Computed design rounds for a nanobody against a DUF1799 domain-containing protein

The target is a DUF1799 domain-containing protein from Roseobacteraceae.

Target sequence: MEPDVGAVWAEHVPAVEAFLVCQTQWRWVPRYGARDRAAGLDYAGCDVALRHAGIEVTPELWEQFRVIELAAKAALNEG

Starting nanobody, numbered sequentially along the chain shown: QVQLVESGGGLVQPGRSLRLSCAASGYTFSIFYMAWYRQAPGKQRELVASILINGIPYYADSVKGRFTISRDNGKNTVYLQMNSLKPEDTAVYYCNVNLTNYWGQGTQVTVSS

The structures and binding effects described here were computed, not measured, and may be mistaken.

1. The first round made two swaps in CDR2 of the starting design, I53L and Y58V. The pair was predicted to bind more weakly, so the starting design remained the incumbent. There, the binder's I53 packed on the target's A72 and A75, and its Y58 on the target's W9. The model gave no reliable placement for either new side chain. Losing the aromatic ring beside W9 may have hurt, but this round could not separate the two swaps.

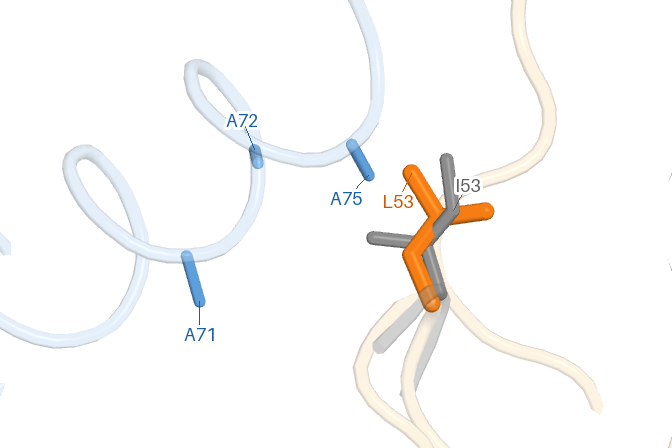
The I53L swap laid onto the earlier design's pose, with the old side chain in gray, the new one in orange and the target's A71, A72 and A75 in blue. Here and below, any dashes link polar atoms that lie close in one sampled model; the text follows the consensus of the predictions, so the two can differ.

2. Y58V was then tried alone, and predicted affinity was again lower. The incumbent stayed. Y58 sat in CDR2 against the target's W9, and the valine's own contacts could not be modelled with confidence. Valine is smaller and has no ring, so it probably covered W9 less well. This round showed that the swap at 58 was unfavorable by itself in this design; it left the part played by I53L open.

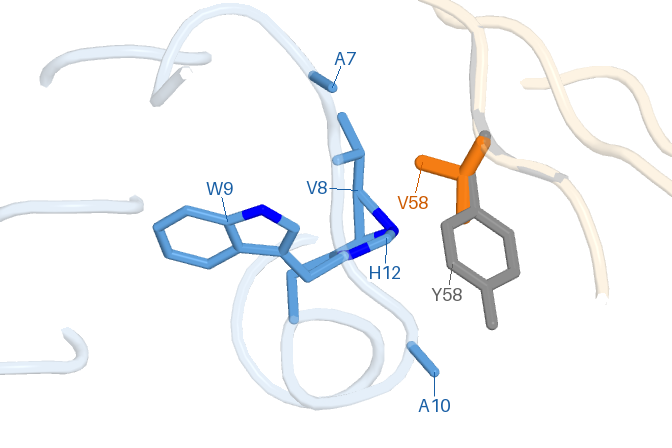
The Y58V swap laid onto the earlier design's pose, near the target's W9, A10 and H12.

3. Next came Y58Q in CDR2 together with L99F in CDR3. The double variant was less likely to bind, by the model, and was not carried forward. In the incumbent, L99 packed on V16, E17 and L20 of a target helix, while Y58 covered W9. No dependable new contacts emerged for either residue. Glutamine is polar and lacks a ring, a plausible handicap beside W9, but the effect of the larger phenylalanine at 99 could not be told apart from it.

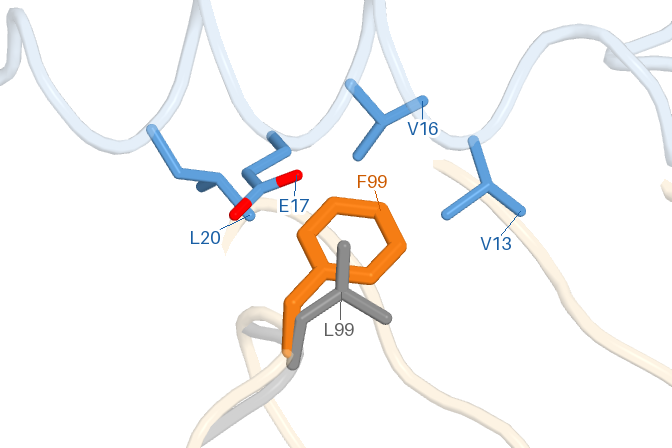
The L99F swap laid onto the earlier design's pose, with the target's V13, V16, E17 and L20.

4. The fourth round paired L52Y with P57L, both in CDR2. The variant was predicted to destabilize the complex, and the incumbent held. Neither original residue had a steady contact with the target, and the predicted positions of the replacements were too uncertain to interpret. The contacts therefore do not explain this result.

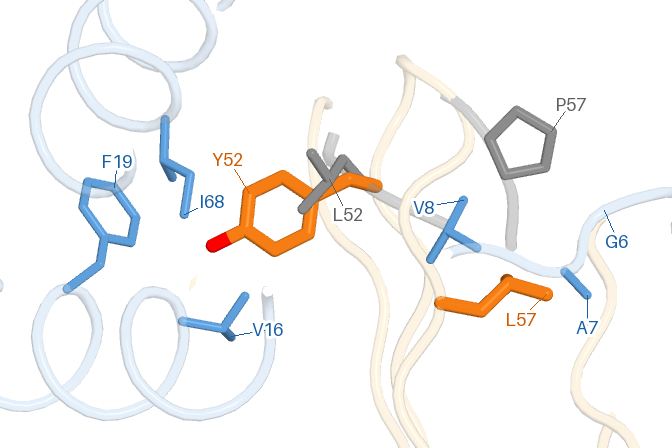
The L52Y and P57L swaps, with nearby target residues including V8, V16, F19 and I68.

5. Y58L and L99I went in together, one in CDR2 and one in CDR3. The model expected weaker binding, and neither swap was kept. Y58 had packed on the target's W9, and L99 on its V16, E17 and L20. Both replacements were hydrophobic, so greasiness alone was evidently not enough. The missing ring at 58 may have mattered, though the change of shape at 99 could also have contributed. The new contacts were not resolved.

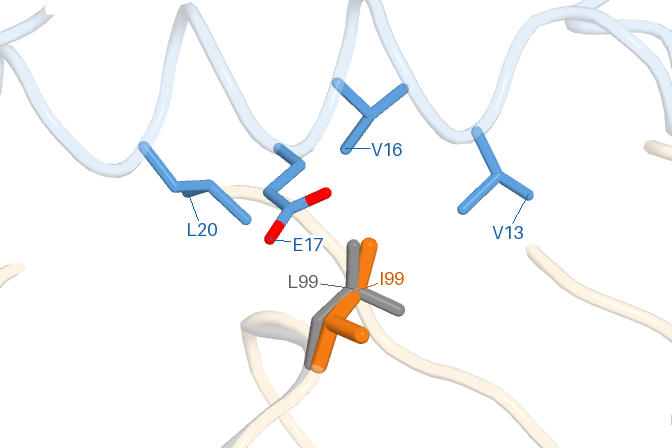
The L99I swap laid onto the earlier design's pose, with the target's V13, V16, E17 and L20.

6. This round put positive charge at two positions: Y33K in CDR1 and Y58R in CDR2. The complex was predicted to be less stable, and the incumbent was unchanged. Y33 had packed on the target's V16, and Y58 on W9. A charged lysine is a poor match for a hydrophobic valine, which may be part of the reason. The two swaps were not separated here, and the model could not place them reliably.

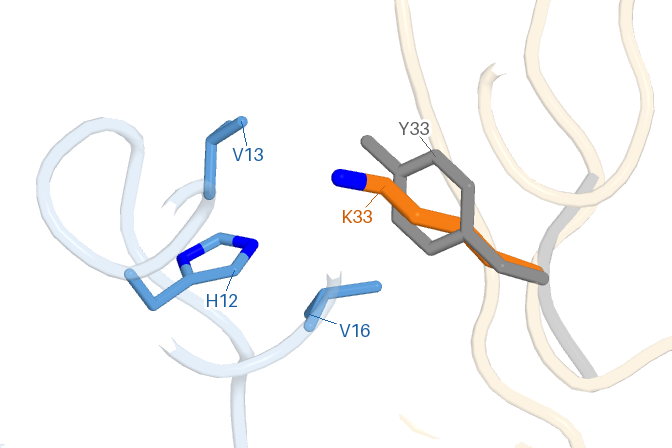
The Y33K swap laid onto the earlier design's pose, with the target's H12, V13 and V16.

7. Y58R was tested alone. It was predicted to bind more weakly than the incumbent, which again stayed in place. The tyrosine's contact with the target's W9 was the one at stake, and no trustworthy contact replaced it in the model. Arginine is long enough to reach across a surface, but it is charged and lacks tyrosine's aromatic ring, which probably made it a poor substitute here.

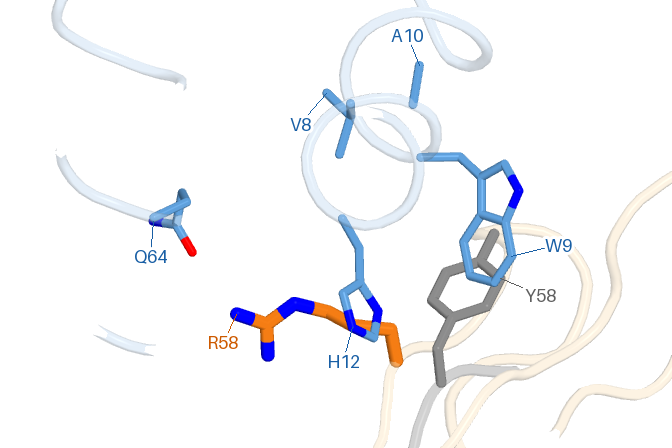
The Y58R swap, with nearby target residues including W9, A10, H12 and Q64.

8. F32D changed the center of CDR1. Predicted affinity was lower, and the swap was dropped. In the incumbent, F32 packed on a broad patch of the target: F19, L20, Q23, W26, A72 and L76. The aspartate's position was not predicted with confidence. A small, negatively charged side chain likely suited this mostly hydrophobic patch badly.

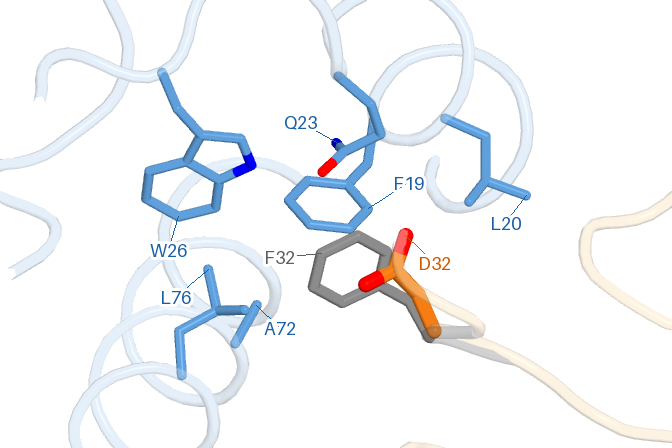
The F32D swap laid onto the earlier design's pose, with the target's F19, L20, Q23, W26, A72 and L76.

9. Y58I in CDR2 was combined with L99G in CDR3. The variant was less likely to bind, by the model, so the incumbent remained. Y58 had covered the target's W9, and L99 had packed on V16, E17 and L20. Glycine has no side chain with which to replace the leucine's packing, a likely loss, but the swap at 58 was present too. The model offered no dependable view of the new interface.

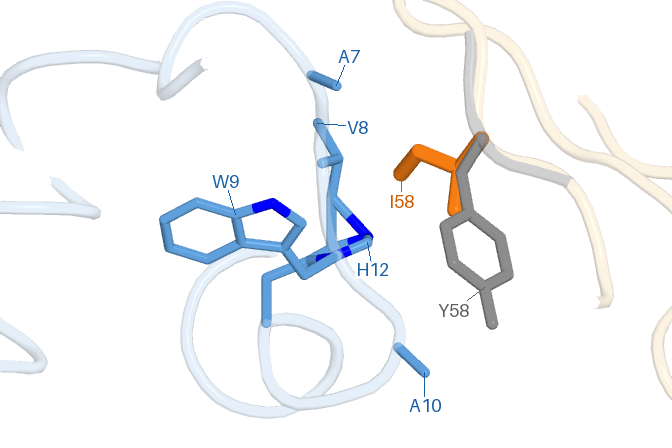
The Y58I swap laid onto the earlier design's pose, with nearby target residues including W9, A10 and H12.

10. F32Y in CDR1 was joined by P57I in CDR2. Together they were predicted to weaken binding, and the incumbent was retained. F32 had its wide hydrophobic footprint around the target's F19, L20 and W26, whereas P57 had no steady target contact. Tyrosine keeps the ring but adds a polar hydroxyl, which may have been unwelcome in that patch. P57I could also have contributed, and the new placements were unclear.

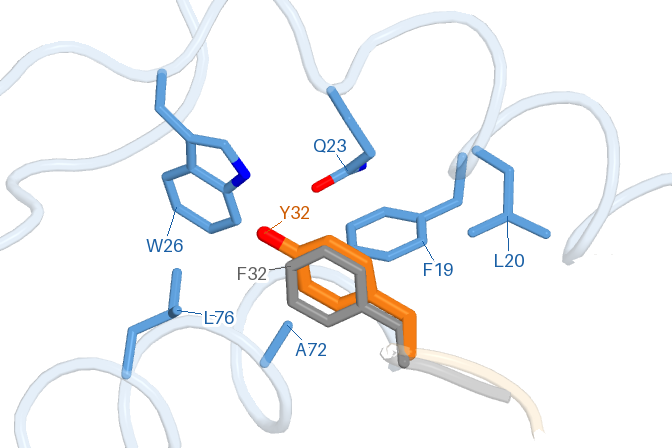
The F32Y swap laid onto the earlier design's pose, with nearby target residues including F19, L20, W26 and L76.

11. F32V was tried alone in CDR1. It was predicted to bind more tightly and became the incumbent. The binder's pose shifted: V32 packed on the target's F19, L20 and I68, a narrower footprint than the phenylalanine's. Elsewhere, F29 gained packing on Q23, S50 a hydrogen bond to H12, and L52 packing on H12, while L99 lost its contact with L20. The smaller hydrophobic side chain may have allowed this resettling.

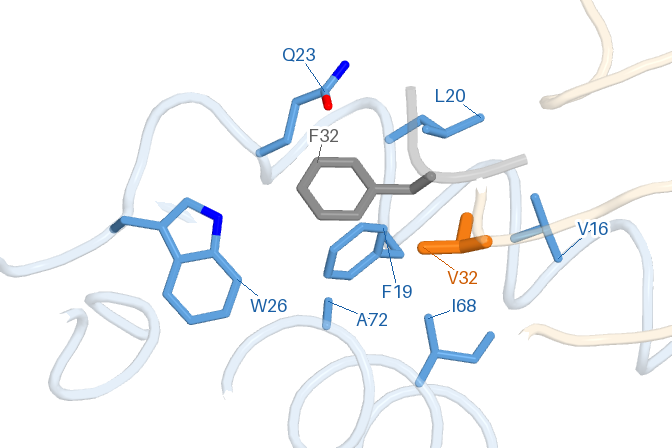
The F32V swap, with nearby target residues including F19, L20, W26 and I68.

12. V32Y in CDR1 and L52H in CDR2 were added to the new incumbent. The pair was predicted to bind far more weakly and was rejected. V32 had packed on the target's F19, L20 and I68, and L52 on H12 and I68. Both swaps replaced a purely hydrophobic side chain with a more polar one near I68, a likely cost. Their separate shares are unknown, and no reliable new contacts were predicted.

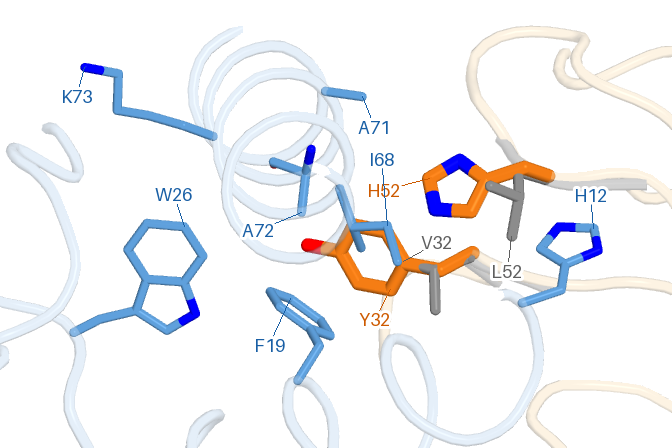
The V32Y and L52H swaps laid onto the earlier design's pose, with nearby target residues including H12, F19, I68 and A72.

13. L99F returned, this time alone and in the shifted pose. Predicted affinity was much lower, and L99 was kept. This CDR3 leucine now packed on the target's V13 and V16. Phenylalanine is also hydrophobic, so its greater bulk is the likelier problem, although the model did not place it confidently.

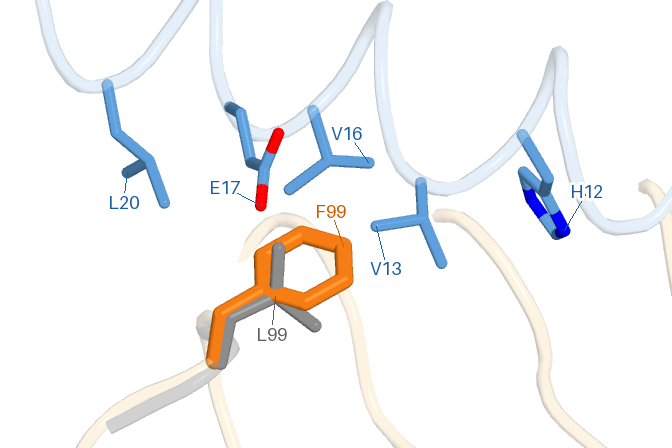
The L99F swap laid onto the earlier design's pose, with the target's H12, V13, V16, E17 and L20.

14. S30I in CDR1 and I51V in CDR2 were introduced together. The double variant was more likely to bind, by the model, and became the incumbent. S30 had made only slight contact with the target's A72; I30 packed on A72 and L76. Residue 51 kept its light touch on H12, and Y58 gained packing on H12. Exchanging a polar serine for a hydrophobic isoleucine fits this patch, though the swaps were not tested separately.

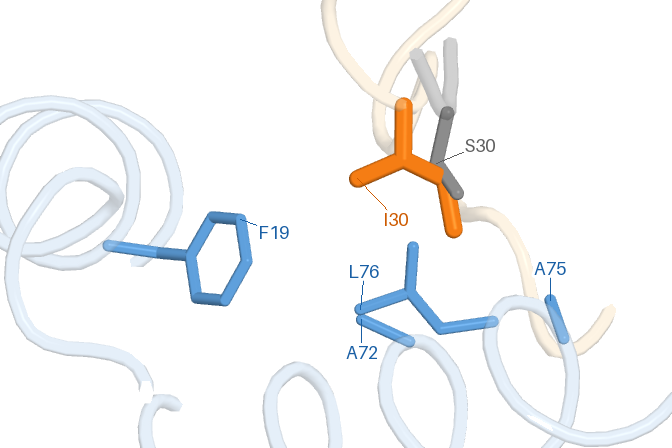
The S30I swap, with the target's F19, A72, A75 and L76.

15. F29D in CDR1 was paired with Y58V in CDR2. The result was predicted to bind far more tightly, and both swaps were carried forward. F29 had packed on the target's Q23, which D29 only grazed. At 58, tyrosine's contacts with A10 and H12 gave way to valine's with W9, A10, E11 and H12. N54 also gained packing on A71, and I56 a hydrogen bond from its backbone to H12. Compact valine may suit the shifted pose better than it suited the original one, but F29D's share remains unknown.

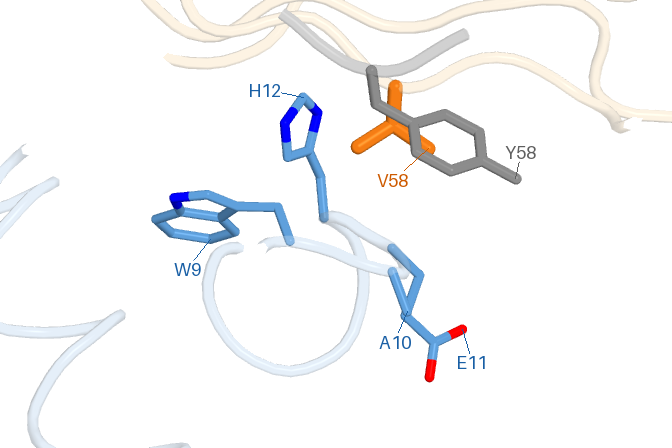
The Y58V swap, with the target's W9, A10, E11 and H12.

16. I30V in CDR1 and N54F in CDR2 came next. The variant was predicted to destabilize the complex greatly, and the incumbent stayed. V30 kept packing on the target's A72 and L76 but lost A75. F54 packed on V67 and I68 as well as A71, while L52 lost I68. The added contacts at 54 do not account for so large a drop, and the two swaps cannot be judged apart.

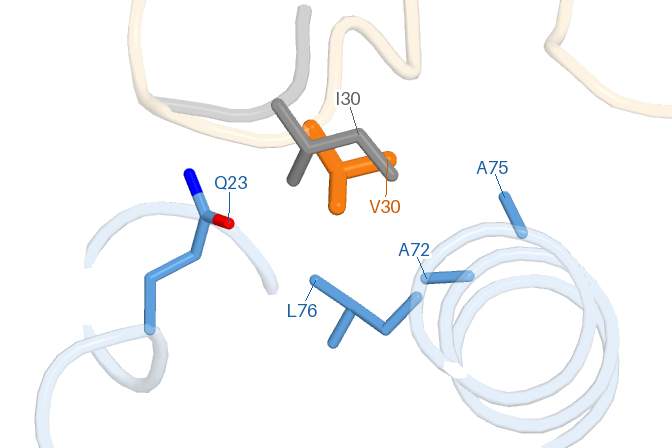
The I30V swap, with the target's Q23, A72, A75 and L76.

17. I56V, in CDR2, was tested alone. It was predicted to bind more weakly, leaving the incumbent in place. I56 had packed on the target's W9 while its backbone hydrogen-bonded to H12. V56 kept the backbone bond but lost the W9 packing, and N54 lost its contact with A71. The shorter side chain probably reached W9 less well.

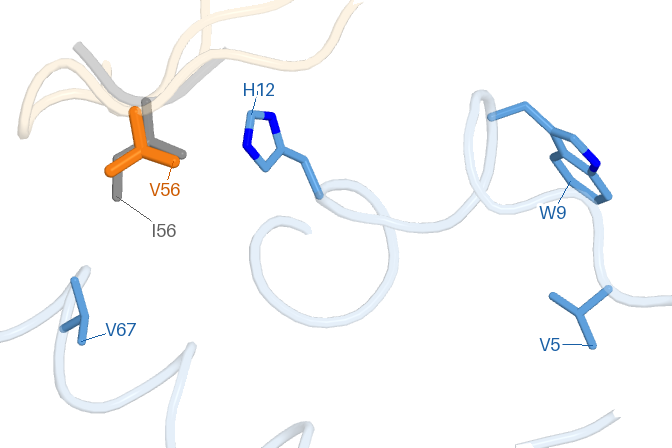
The I56V swap, with the target's V5, W9, H12 and V67.

The best design overall was the one from round 15, carrying F29D, S30I, F32V, I51V and Y58V. It was predicted to bind far more tightly than the starting nanobody.

Final sequence: QVQLVESGGGLVQPGRSLRLSCAASGYTDIIVYMAWYRQAPGKQRELVASVLINGIPVYADSVKGRFTISRDNGKNTVYLQMNSLKPEDTAVYYCNVNLTNYWGQGTQVTVSS

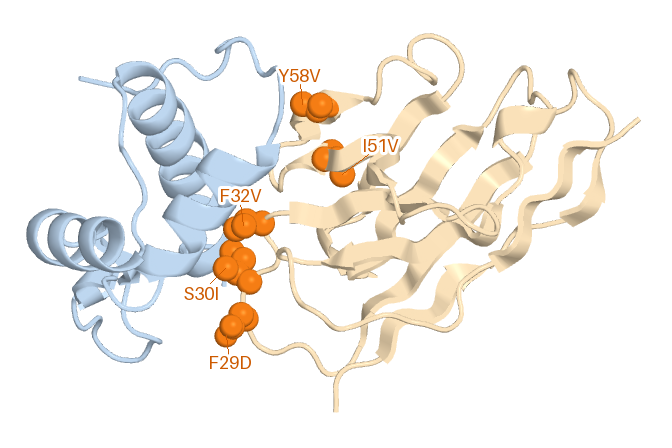
The whole final complex, with the target in pale blue, the binder in pale orange and the side chains that differ from the start shown as orange spheres.

What this target wants from a binder

The predictions favor a mostly hydrophobic surface against the target's helices and the loop around W9. In CDR1, position 32 favored compact valine near F19 and I68. Aspartate fared worse there, as did tyrosine in two mixed rounds. Isoleucine at 30 looks suitable against A72, A75 and L76, but was never tested alone. Y33 packs on H12 and V16; lysine there appeared only in a losing pair.

In CDR2, the predictions favor keeping L52 against W9, H12 and I68, and I56 against W9, since shortening I56 alone was unfavorable. S50 offers a hydrogen bond to H12. Position 58 depends on the pose: tyrosine was preferred to valine and arginine at first, while valine belonged to the best design later. I53 and N54 both pack on A71, and their replacements were tested only in pairs.

In CDR3, leucine is the favored choice at 99, against V13, V16 and E17. Phenylalanine alone was strongly disfavored in the shifted pose, and isoleucine and glycine appeared only in losing pairs. N98 packs on L20 and was never varied.

The predictions advise against placing charge in the hydrophobic patches, adding bulk at 99, or assuming that more contacts mean tighter binding. They also favor retesting a rejected swap once the pose has moved.